Researcher: Which surface of the target, a DUF5063 domain-containing protein from Bacteroidota, does this minibinder cover?

Target sequence: MTTSQENPVASKGVLEMFTVAVEFCLFVEKASNYKRADILTYMQKMIPLLYLKGALLPTILPEYPEANERYVTEMQWEDIFTPLREKFGSLDNFPYYNYQEMDMEPPSKGSLAENLADIYQDLKDFTLLYQKNSLAAKENAVAELKRFFTSHWGSRLVETLHYIHHVLTEEE

Starting binder: EEESKKDVEERMAKMLKILEKVMSDGNLSGRSKAYLLDFIKELIKFQKDIESGFSFDDDDDDD

In silico complex, binder last:
Amino acid sequence: MTTSQENPVASKGVLEMFTVAVEFCLFVEKASNYKRADILTYMQKMIPLLYLKGALLPTILPEYPEANERYVTEMQWEDIFTPLREKFGSLDNFPYYNYQEMDMEPPSKGSLAENLADIYQDLKDFTLLYQKNSLAAKENAVAELKRFFTSHWGSRLVETLHYIHHVLTEEE
Amino acid sequence: EEESKKDVEERMAKMLKILEKVMSDGNLSGRSKAYLLDFIKELIKFQKDIESGFSFDDDDDDD
């Protein structure tokens, strides 16, 4: 049982997640250059891939949690959100069921642009932290991405995909 | 469209540079690096297939 590459931060699953996350973030950063229907088609195919890779992330317990960092600021989030919101227009808002609320008034209201910007934020932070030449940074990057998969970007992927599927299959 | 295809190529070039940095900072074996490169190629092909869907008249003859 040597140090064969069972280091989780360099496992195939993490490397695949990193690669897909980089691609997603680069696309989203230039998404306003594409037609709305093309963005929806892209997301219909990429969201299931992101979800699969996120669901397969290994559990990592960072030895040095203080090496964790966040990168995407509120202004940078807005820079992603605003062009997407304009691109989606009337398609931007949709109803969804939020199972974590004890609400008396379902369904909840969602936004394609908000969801994609929120997903982008978590994935971009991961790609930037993982790129640091530091084992501690990489451990934190993977651990935080997995935690936020459960609490943040994973559910947003599902909400978004559910809605996009219906939009792409509707006649109008 | 021609701008969309150029965008895809630029994005893929950026992706490869980022991945090269990550591959160089770890103790990845030659086999792991080869695997990662193969995965990158399949992801690029996947992305190009998506982009071809943006143009309805594309054939299999990609240039």

Modeller: A largely helical face. The binder's two helices lie over target residues F18, T19, V20, V22 and L26, with E16, E23, Y34 and Y42 nearby. All structures and binding effects here are computed, not measured. Each mutant is compared with the reference, the best design so far.

Researcher: Binder I18 touches target F18, V22 and Q131, and binder F39 touches E16, T19 and V20. Does I to N at position 18, with F to I at 39, at least match the starting design?

Modeller: No, predicted binding falls short. N18 keeps only target V22, and I39 trades V20 for L15. A polar group on a greasy patch or the missing ring could be responsible.

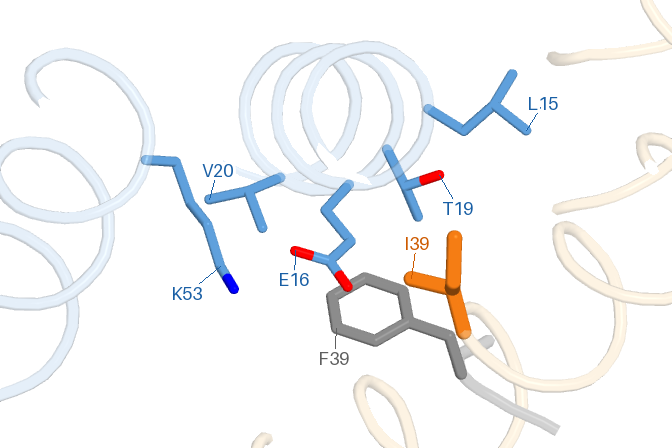
F to I at 39 near target L15, E16, T19 and V20, with the old side chain gray, the new orange and the target blue. In every panel, a dashed line is a polar contact in that particular model; some don't hold up in repeat predictions, and the text doesn't count them.

Researcher: Binder Q47 lies against target E23 and Y42. Does Q to V at position 47 bind more or less avidly?

Modeller: More avidly, by prediction, making this the reference. V47 retains just E23. A compact nonpolar group may be easier to bury here than an amide with no hydrogen-bond partner.

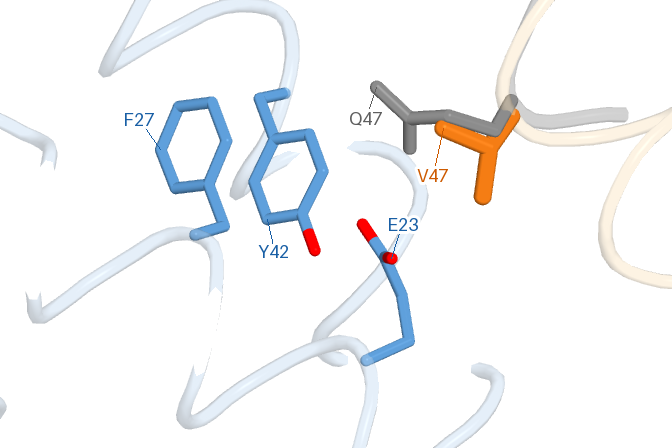
Q to V at 47, with target E23, F27 and Y42.

Researcher: Binder M15 meets target V22 and E23, while D62 has no lasting partner. Should I expect a boost from M to L at position 15 with D to P at 62?

Modeller: No, expect little change, so the reference stays. L15 holds target V22, and P62 remains free. The binder's loop loses hydrogen bonds to target N133, apparently at little net cost.

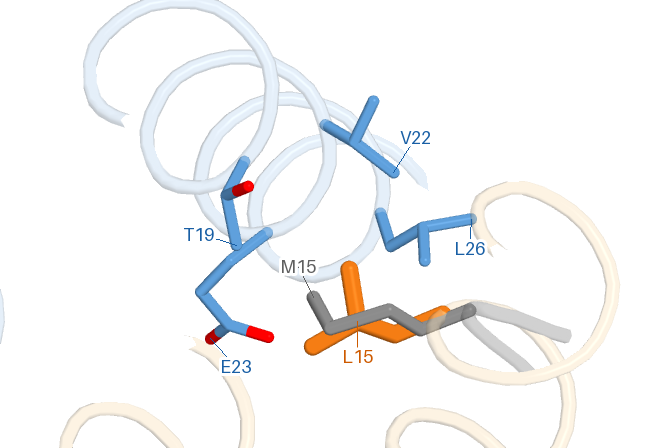
M to L at 15, with target T19, V22, E23 and L26.

Researcher: Binder S29 hydrogen-bonds to target E6, and E51 grazes F27, Y34 and Y42. Assess whether S to A at position 29 with E to W at 51 damages binding.

Modeller: It does; predicted binding suffers badly, and both are dropped. W51 rests against target Y34, while binder positions 29 and 32 both lose E6. Tryptophan may be too bulky for this aromatic corner, though neither mutation is isolated.

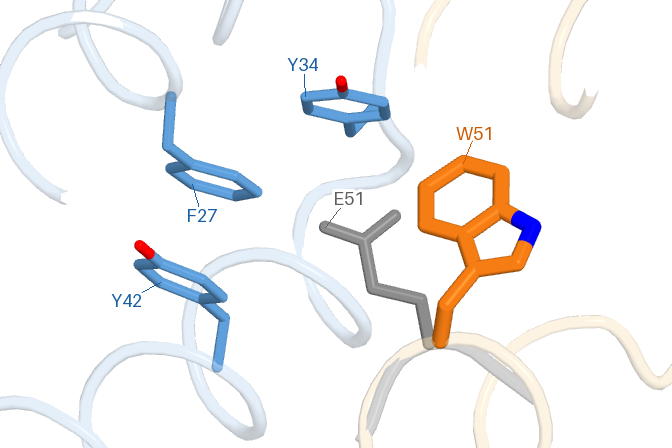
E to W at 51, with target F27, Y34 and Y42.

Researcher: Binder D7 brushes target N33 and Y34; binder N27 hydrogen-bonds to N133 and touches S134 and L135. Is binding lost with D to N at position 7 and N to L at 27?

Modeller: No, a gain is predicted, and both join the reference. N7 settles against target Y34, and L27 against L135 and K138. Binder V22 and L28 also reach target Y130 and L15. Nonpolar packing plausibly outweighs the lost hydrogen bonds, but removing the charge at 7 could matter too.

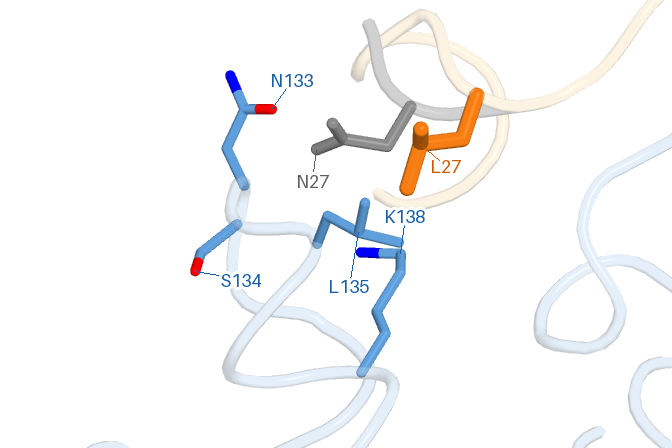
N to L at 27, with target N133, S134, L135 and K138.

Researcher: Binder S29 bonds to target E6, and F54 lies on Y34 and D38. I need something at least as good as the reference. Does S to T at position 29 with F to M at 54 clear that bar?

Modeller: Yes, it is predicted to match the reference, without replacing it. T29 lets go of E6, while M54 adds target T41. Either the effects cancel or both are small.

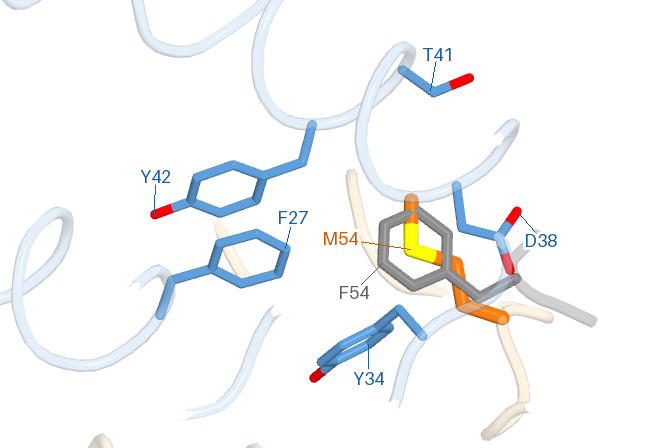
F to M at 54, with target Y34, D38 and T41.

Researcher: Binder M15 touches target V22 and E23; E20 has no regular contact. How avid is M to L at position 15 with E to K at 20?

Modeller: About equally avid in the prediction, so neither is kept. L15 retains target V22. K20 stays off the interface, probably why reversing the charge matters little.

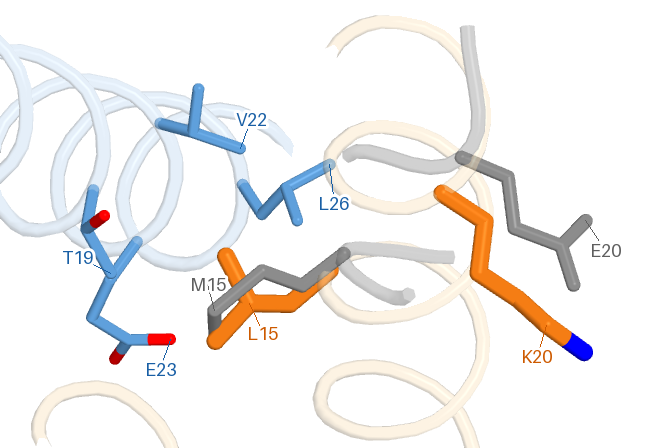
M to L at 15 and E to K at 20, with target V22 and E23.

Researcher: Binder I18 contacts target F18, V22 and Q131. Should I to A at position 18 boost binding?

Modeller: No real change is expected, and I18 stays. Alanine loses Q131 but still meets target F18 and V22, so a small nonpolar group seems sufficient.

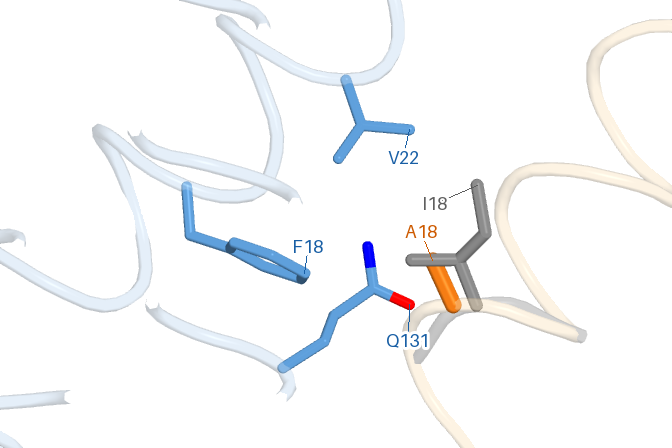
I to A at 18, with target F18, V22 and Q131.

Researcher: Does M to L at position 15 alone damage binding, given methionine's contacts with target V22 and E23?

Modeller: It doesn't; modelled binding is stable, and the reference stands. Leucine keeps only V22, suggesting the E23 contact adds little.

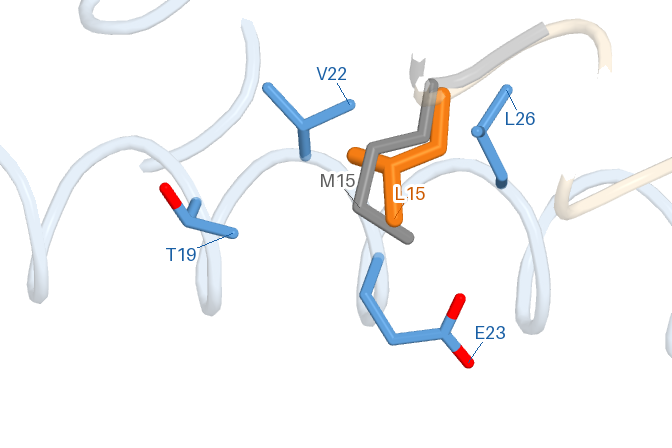
M to L at 15, beside target V22, E23 and L26.

Researcher: Binder I40 only skims target T19, and F54 touches Y34 and D38. Is binding lost with I to A at position 40 and F to M at 54?

Modeller: No, it is predicted to improve, and this becomes the reference. A40 still skims T19, and M54 adds target T41. Binder N7 now hydrogen-bonds to target Y34, and binder L36 and E51 reach L15 and F27. M54 brought no gain alongside T29, so trimming position 40 may help the helix settle, but that isn't isolated.

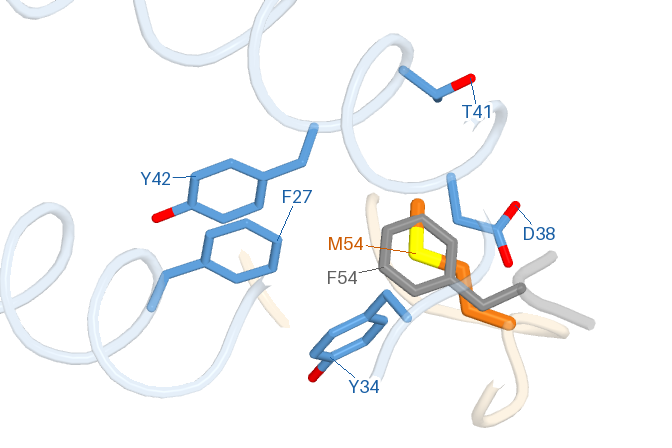
F to M at 54, among target F27, Y34, D38, T41 and Y42.

Researcher: D59, in the binder's acidic tail, has no settled partner. Does D to E at position 59 hold up against the reference?

Modeller: Yes, the prediction is level, so D59 remains. Glutamate preserves the charge and finds no partner either.

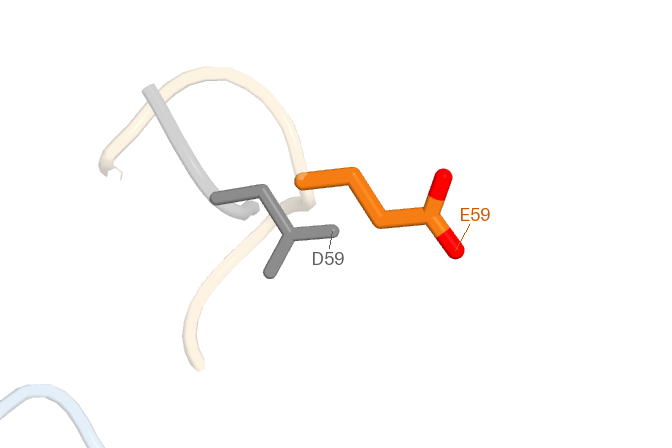
D to E at 59, with no target residue close enough to draw.

Researcher: Binder L43 covers target T19 and V20. Is L to I at position 43 more or less avid?

Modeller: Equally avid, as modelled, and leucine stays. Isoleucine keeps those contacts and adds target E23. Similar size and greasiness probably make the two interchangeable.

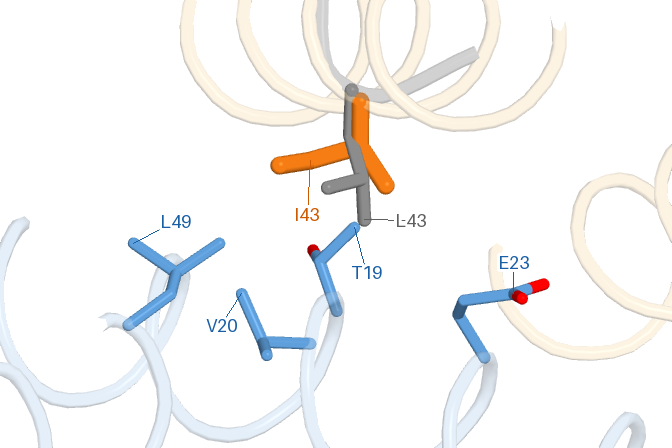
L to I at 43, with target T19, V20, E23 and L49.

Researcher: Binder V47 touches target E23, and I50 lies against Y42 and K45. Should I expect a boost from V to L at position 47 with I to Y at 50?

Modeller: No, expect a decline; both are discarded. L47 keeps E23, and Y50 forms hydrogen bonds at target T41 and Y42. However, binder F46 loses target M46 and L49, and binder N7 its bond to Y34. The added bulk may push the helix away, at a cost the new bonds don't repay.

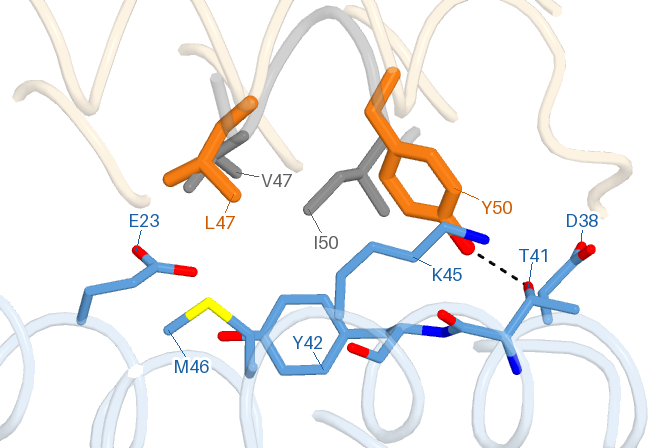
I to Y at 50 and V to L at 47, with target E23, T41, Y42 and K45.

Researcher: Binder I18 meets target F18, V22 and Q131, and S29 bonds to E6. Assess whether I to A at position 18 with S to T at 29 harms binding.

Modeller: It doesn't; computed binding holds steady, and neither is adopted. Target Q131 and E6 lose those contacts, while binder M15 and L19 gain target T19, perhaps compensating.

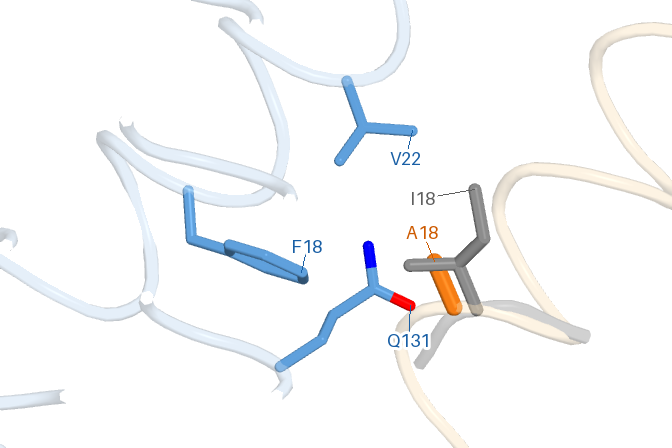
I to A at 18, beside target F18, V22 and Q131.

Researcher: Is binding lost with just I to A at position 18 in this reference, where isoleucine touches target F18, V22 and Q131?

Modeller: No, it is preserved in the model, and the reference is unchanged. A18 again keeps target F18 and V22. That suggests the earlier mutant with N18 and I39 suffered from polarity at 18 or the change at 39, rather than lost size at 18.

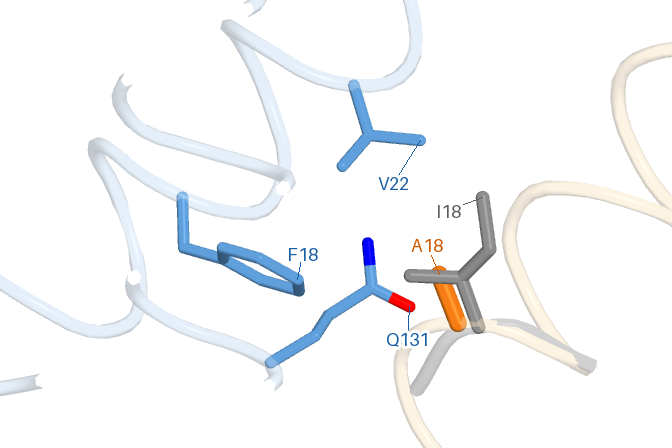
Alanine replacing isoleucine at 18, with target F18, V22 and Q131.

Researcher: Binder M15 now touches only target V22. Does M to L at position 15 clear the bar here?

Modeller: Yes, with a predicted tie, so methionine stays. Leucine makes the same contact and seems to serve equally well.

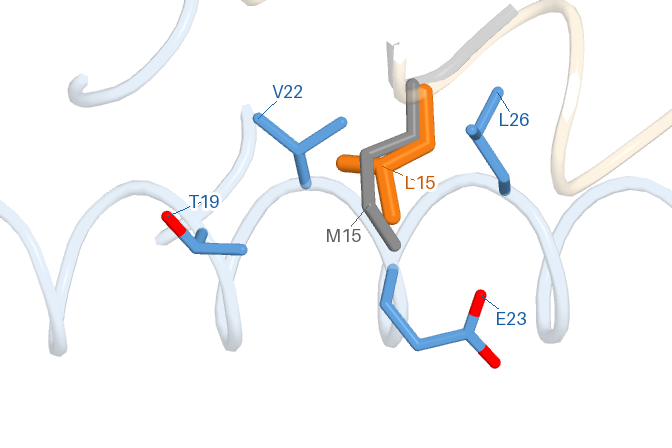
Leucine replacing methionine at 15, with target T19, V22, E23 and L26.

Researcher: Binder S32 hydrogen-bonds to target E6, and F46 sits against M46 and L49. Is S to Q at position 32 with F to L at 46 more or less avid?

Modeller: Predicted avidity is about equal, and neither is retained. Q32 bonds to the backbone of target A10, while L46 only grazes L49. The ring may be dispensable, or the new bond may offset its loss.

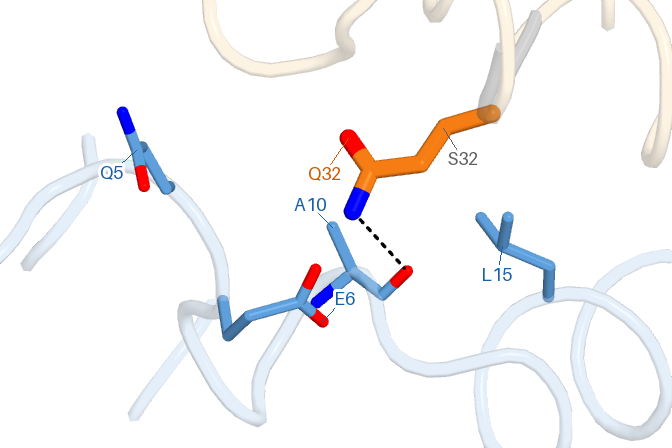
S to Q at 32, with target Q5, E6, A10 and L15.

Researcher: Binder S29 and S32 both bond to target E6. Should S to T at position 29 with S to Q at 32 boost binding?

Modeller: No, expect much the same, so the serines stay. Both release E6, and Q32 reaches the backbone of target A10. E6 therefore looks nonessential, which points tentatively to W51 in the earlier mutant with A29.

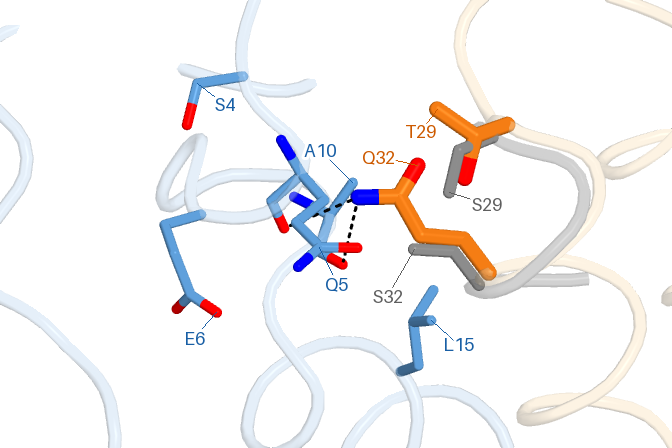
S to Q at 32 and S to T at 29, with target E6, A10 and L15.

Researcher: Does S to Q at position 32 alone damage binding, given serine's bond to target E6?

Modeller: It doesn't; predicted binding is stable, and S32 remains. Glutamine bonds to the backbone of target A10 instead, apparently an even exchange.

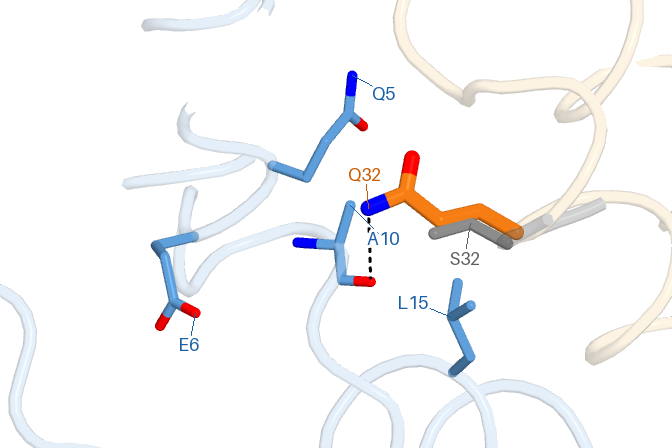
S to Q at 32 alone, with target Q5, E6, A10 and L15.

Researcher: Which design is best overall?

Modeller: The one carrying D to N at position 7, N to L at 27, I to A at 40, Q to V at 47 and F to M at 54. Its interface is confidently modelled, and it is predicted to bind far better than the start.

Final binder: EEESKKNVEERMAKMLKILEKVMSDGLLSGRSKAYLLDFAKELIKFVKDIESGMSFDDDDDDD

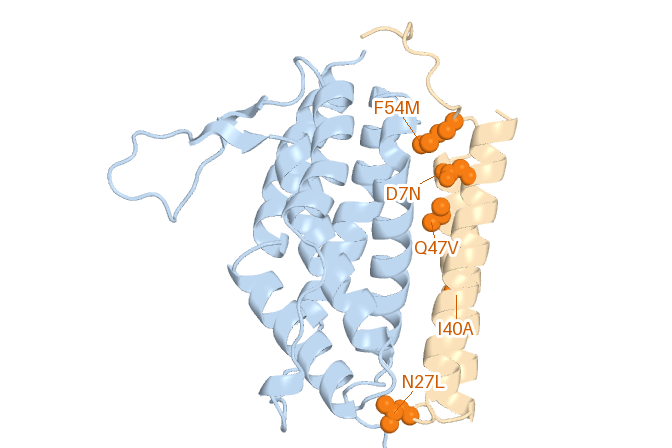
The final complex, target pale blue and binder pale orange, with side chains that differ from the start as orange spheres.

Researcher: What does this target want from a binder?

Modeller: The predictions favor a nonpolar core: binder positions 15, 18, 19 and 22 over target F18 and V22, and F39 and L43 over T19 and V20. Leucine serves at 15, alanine at 18 and isoleucine at 43. Compact valine suits 47, the only gain traced to a single mutation. N7 with L27, and A40 with M54, are favored as pairs.

Around that core, binder R11 and D25 form salt bridges with target E23 and K138, and Y35 hydrogen-bonds to E16, though their importance is untested. Positions 20, 29, 32, 59 and 62 look more forgiving.

The predictions disfavor N18 with I39, L47 with Y50, and especially A29 with W51. That suggests keeping polar groups off the greasy patch and avoiding large new rings at binder positions 50 and 51, near target Y42 and Y34, even when they add contacts.